Changing a nanobody against an HxlR family transcriptional regulator

The target was an HxlR family transcriptional regulator from Pseudomonadota.

Target sequence: MEMPLRPTVLPDCTGVGDVLSRIGDKWSVQIIVVLHDSAQRFNGVKRGVPGISQQMLTRTLRNLERDGLVDRTVRASKPPQVEYVLTPLGRSLAGPVRALAAWAIEHRAAICDSRTTFDASEDENAHR

Starting nanobody, numbered sequentially: QVQLVESGGGLVQAGGSLRLSCAASGRTFDINAMGWFRQAQGKEREFVATIFLKKGNTYYTNSVKGRFTISRDDATNTVYLQMNSLKPEDTAIYYCAAAQAPEDEGSSVPDDYNYWGQGTQVTVSS

Nothing was measured at the bench; all structures and effects on binding here are computed predictions.

The first step was F29Y/P102G. Binder Phe29 had grazed target Gln55, and Pro102, in CDR3, had rested against target Phe42. The pair was predicted to weaken binding. Tyr29 found no lasting contact, Gly102 only brushed target Phe42 and Gln54, and binder Gln100 lost its backbone hydrogen bond to target Asn43. Glycine probably cost both packing and loop stiffness, though the changes were not separated.

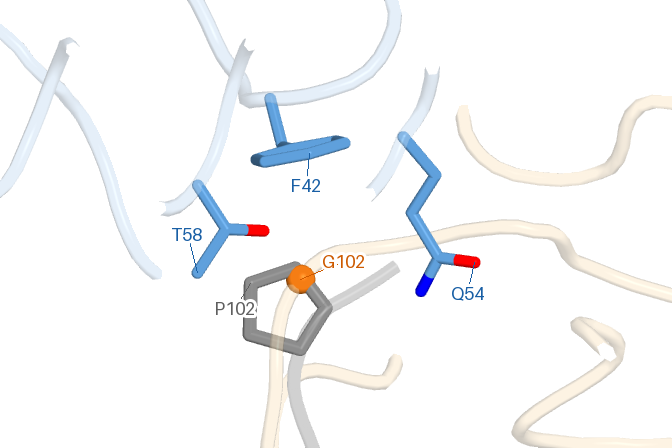
P102G near target Phe42, Gln54 and Thr58, with the old side chain gray, the new one orange and target residues blue. Each close-up shows one of several predicted models, with close polar atoms joined by dashes; the discussion ignores those that don't recur across predictions.

Next came E105P. Binder Glu105, in CDR3, had lain against target Phe42, Val82 and Tyr84, with a salt bridge to Arg72 and a hydrogen bond to Tyr84. The variant was expected to associate less readily than the running best. Pro105 merely skimmed target Pro80. Nearby binder residues found new contacts, but these apparently could not replace the carboxylate's bonds and the packing around them.

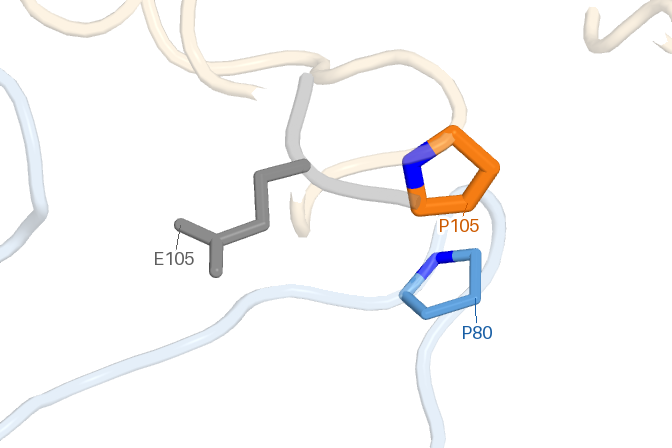
E105P beside target Pro80, with the old binder laid onto the new pose.

A101E/V109E replaced two CDR3 residues that had touched target Phe42 and Arg41, respectively. The modelled complex was likely far looser than with the running best. No reliable pose emerged, so contacts could not explain this. One possibility is that a charged side chain fitted poorly where alanine had met an aromatic ring.

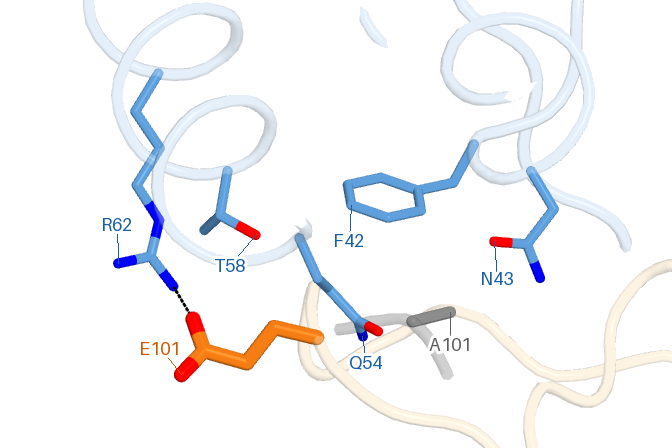
A101E among target Phe42, Asn43, Gln54, Thr58 and Arg62.

G106A added a methyl group to a CDR3 glycine at the edge of target Pro79 and Pro80. It was predicted to strengthen binding, and the variant became the running best. Ala106 touched those prolines just as lightly, but binder Ala101 gained a backbone hydrogen bond to target Gln54, and binder Pro102 settled against that same residue. Binder Phe52 and Gln100 let go of target Pro79 and Asn43, respectively. Alanine may have helped by restricting the loop's shape.

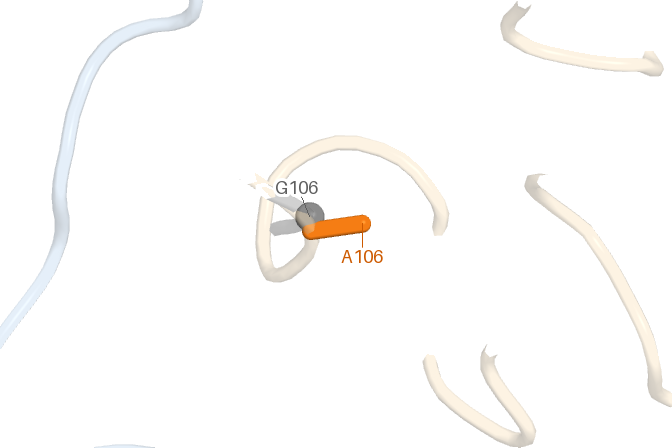
G106A, with no target residue close enough to be drawn.

On that background came Q100W/V109E. Binder Gln100 had hydrogen-bonded to target Lys46, and Val109 had leaned on target Arg41 and Gln81. This variant was computed to associate far less readily. Trp100 lay against target Phe42, Lys46 and Gln54, while Glu109 kept only Arg41 and formed no salt bridge. Binder Ala101 and Pro102 lost their hold on target Gln54, and binder Asp104 lost a salt bridge to target Arg72. Added bulk, added charge or both may have displaced the loop.

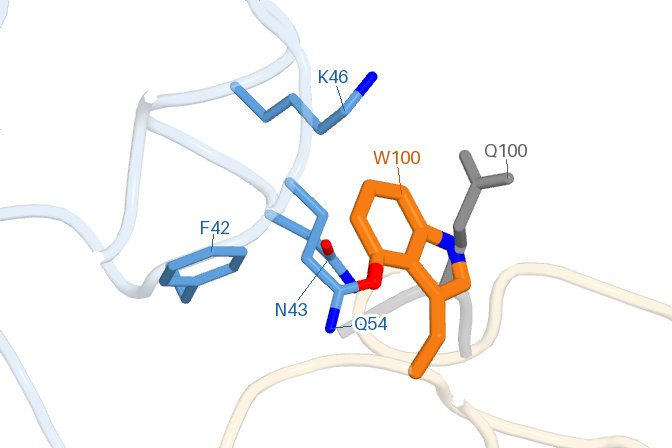
Q100W with target Phe42, Asn43, Lys46 and Gln54.

P102S removed the binder proline that had sat against target Phe42 and Gln54. The predicted complex was much looser than with the running best. Ser102 held no stable contact, and the backbone bond from binder Ala101 to target Gln54 disappeared. This single change suggested that proline's nonpolar ring, its rigid backbone or both mattered here.

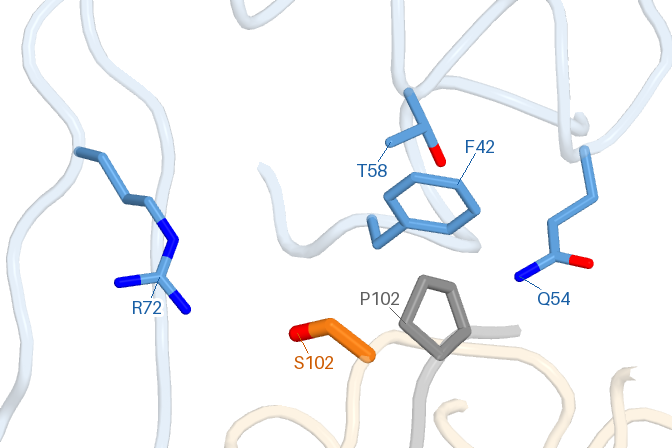
P102S with target Phe42, Gln54, Thr58 and Arg72.

The next step was A101Y/V109D. Binder Ala101 had touched target Phe42 and bonded to Gln54 through the backbone, while Val109 had contacted target Arg41 and Gln81. Together the changes were predicted to weaken binding greatly. The binder could not be placed with confidence, leaving the cause open. As with A101E/V109E, a larger residue at 101 had arrived alongside an acid at 109, and either could have been responsible.

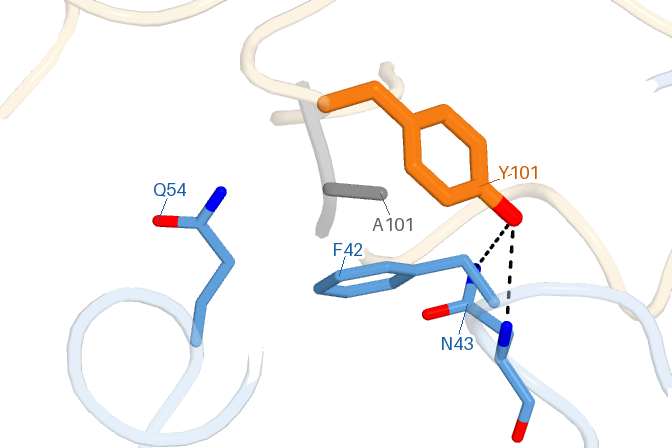
A101Y near target Phe42, Asn43 and Gln54.

D30G/V109Y followed. Binder Asp30, in CDR1, had only brushed target Gln54, and Val109 still lay against target Arg41 and Gln81. The variant was expected to associate more readily and became the running best, with G106A retained. Gly30 stayed peripheral. Tyr109 kept both of valine's contacts and added a hydrogen bond to target Gln81, and binder Phe52 returned to target Pro79. A broad ring with a polar tip plausibly suited arginine and glutamine, although removing Asp30 may also have contributed.

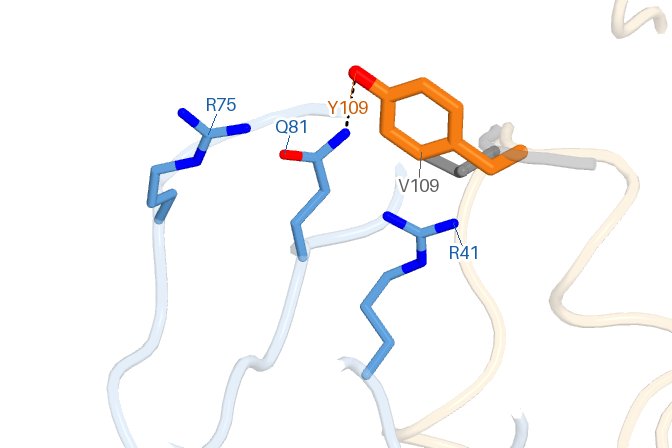
V109Y with target Arg41, Arg75 and Gln81.

T50V/D111W changed a CDR2 threonine that had touched target Pro79 and a CDR3 aspartate with a backbone hydrogen bond to target Arg47. The modelled complex was likely looser than with the running best. Yet both contacts survived, Trp111 added packing against Arg47, and binder Ser107 gained a hydrogen bond to target Arg41. The contacts did not explain the result, though losing a negative charge near target arginines might have hurt.

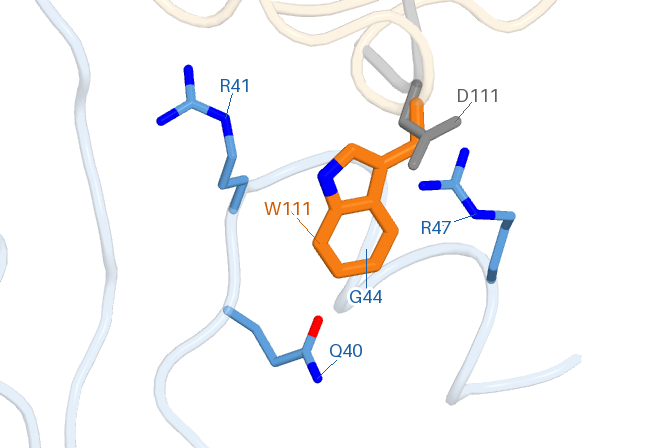
D111W with target Gln40, Arg41, Gly44 and Arg47.

S107W/N114T came next, both in CDR3. Ser107 had rested on target Gln81, and Asn114 had hydrogen-bonded to target Asn43. These changes were predicted to weaken binding sharply. There was no trustworthy pose to inspect, so crowding by tryptophan and loss of the asparagine's bond remained guesses.

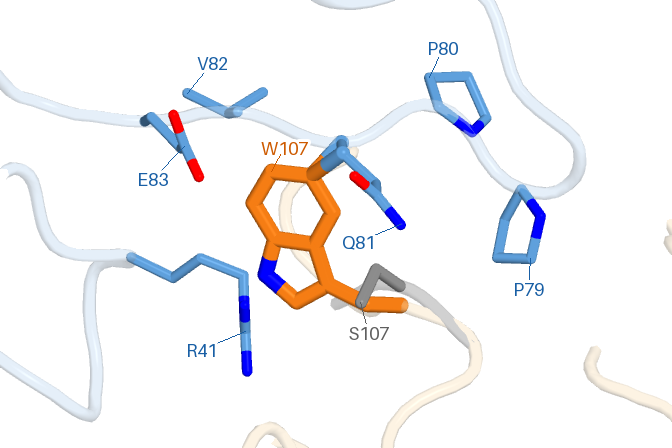
S107W near target Arg41 and the stretch from Pro79 to Glu83.

E105V revisited the binder glutamate that had bonded to target Arg72 and Tyr84 while lying against Phe42 and Val82. The variant was computed to associate less readily than the running best. Val105 kept the Phe42 and Val82 contacts but lost those with Arg72 and Tyr84. Taken with E105P, this suggested that nonpolar contact could not substitute for the carboxylate.

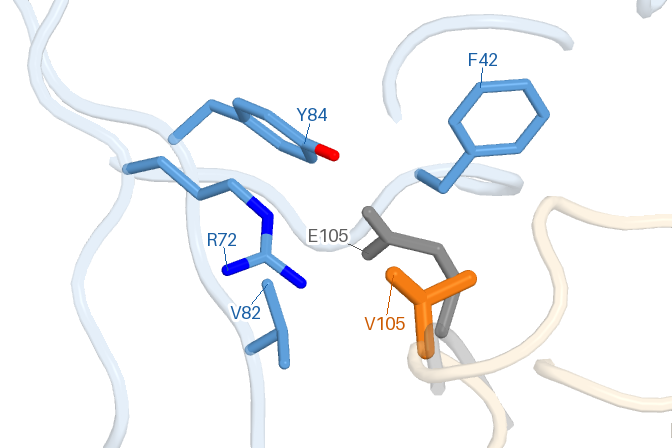
E105V with target Phe42, Arg72, Val82 and Tyr84.

P102D put an acid in place of the binder proline resting on target Phe42 and Gln54. The complex was predicted to be looser than with the running best. Asp102 left Phe42 and only grazed target Gln54 and Thr58. Like glycine and serine, it probably lacked the stiffness and nonpolar surface that suited this spot.

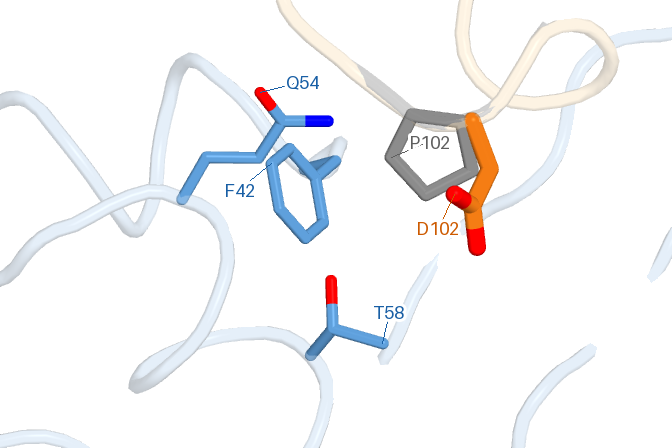
P102D beside target Phe42, Gln54 and Thr58.

Q100N shortened binder Gln100, which by then made only glancing contact with target Phe42, Asn43 and Gln54. The change was predicted to leave binding about as it was and was not carried forward. Asn100 brushed the same residues, so amide length seemed to matter little in this background.

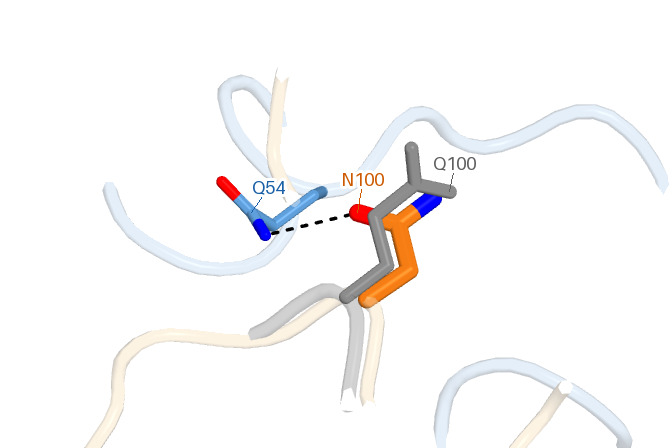
Q100N beside target Gln54.

F52L/S108R involved two binder neighbors of target Pro79: Phe52 in CDR2 had pressed against it, and Ser108 in CDR3 had hardly reached it. The variant was expected to associate more readily and became the running best. Leu52 had no lasting contact, but Arg108 lay along Pro79 and hydrogen-bonded to the backbone of target Lys78. Binder Gln100 regained bonds to target Asn43 and Lys46, while binder Ala101 and Glu105 drew away from target Phe42. Arginine's reach probably suited this target loop, though neither change was tested alone.

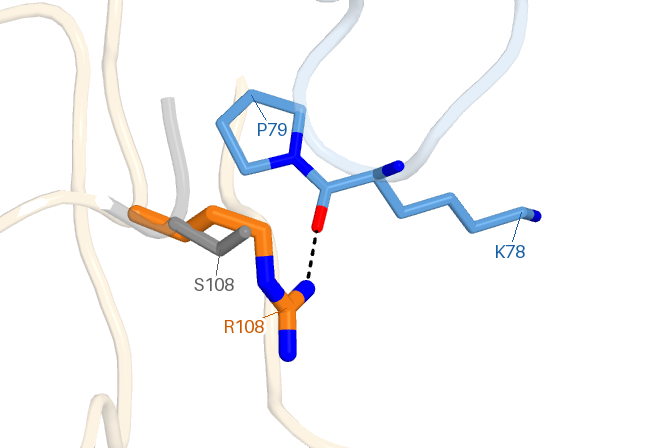
S108R with target Lys78 and Pro79.

G30N/S107G altered binder residues that had lightly touched target Gln54 and Pro79, respectively. The modelled complex was likely looser than with the running best. Asn30 settled against Gln54, and Gly107 skimmed target Pro79, Pro80 and Gln81. Some CDR3 packing returned, but binder Phe29 lost target Gln55, and binder Gln100 lost its bonds to target Asn43 and Lys46. Those losses, or a floppier CDR3, may have outweighed the gains.

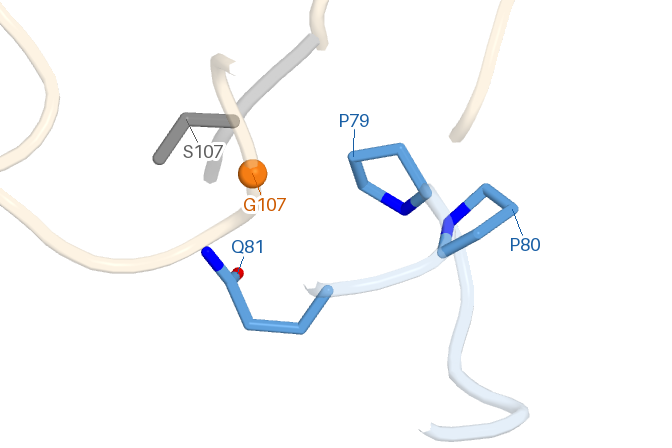
S107G near target Pro79, Pro80 and Gln81.

The best design overall carried D30G/F52L/G106A/S108R/V109Y. It was predicted to bind far better than the start, with a confidently modelled interface.

Final sequence: QVQLVESGGGLVQAGGSLRLSCAASGRTFGINAMGWFRQAQGKEREFVATILLKKGNTYYTNSVKGRFTISRDDATNTVYLQMNSLKPEDTAIYYCAAAQAPEDEASRYPDDYNYWGQGTQVTVSS

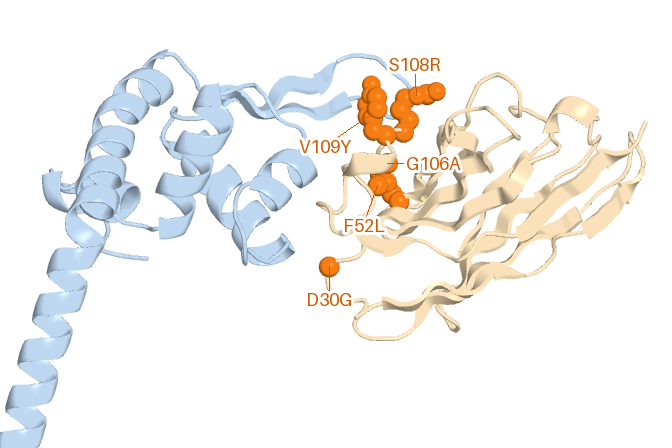
The final complex, with the target pale blue, the binder pale orange and side chains that differ from the start as orange spheres.

For this target, the predictions favored an interface carried mainly by CDR3: a rigid Pro102 against target Phe42, Glu105 bonded to target Arg72 and Tyr84, and acidic Asp104 and Asp112 paired with target Arg72 and Arg41, respectively. The binder amides Gln100 and Asn114 supplied hydrogen bonds to target Lys46 and Asn43, while binder Phe47, Thr50 and Tyr59 cradled target Pro79.

The predictions also favored alanine over glycine at binder position 106 and, each within a paired change, side chains that could both pack and hydrogen-bond: Arg108 at target Lys78 and Pro79, and Tyr109 at target Arg41 and Gln81. They argued against replacing binder Pro102 or Glu105, and against combining larger residues at 100 or 101 with an acid at 109. Every pair that put tryptophan into CDR3 also fared worse in the predictions, even when it added contacts.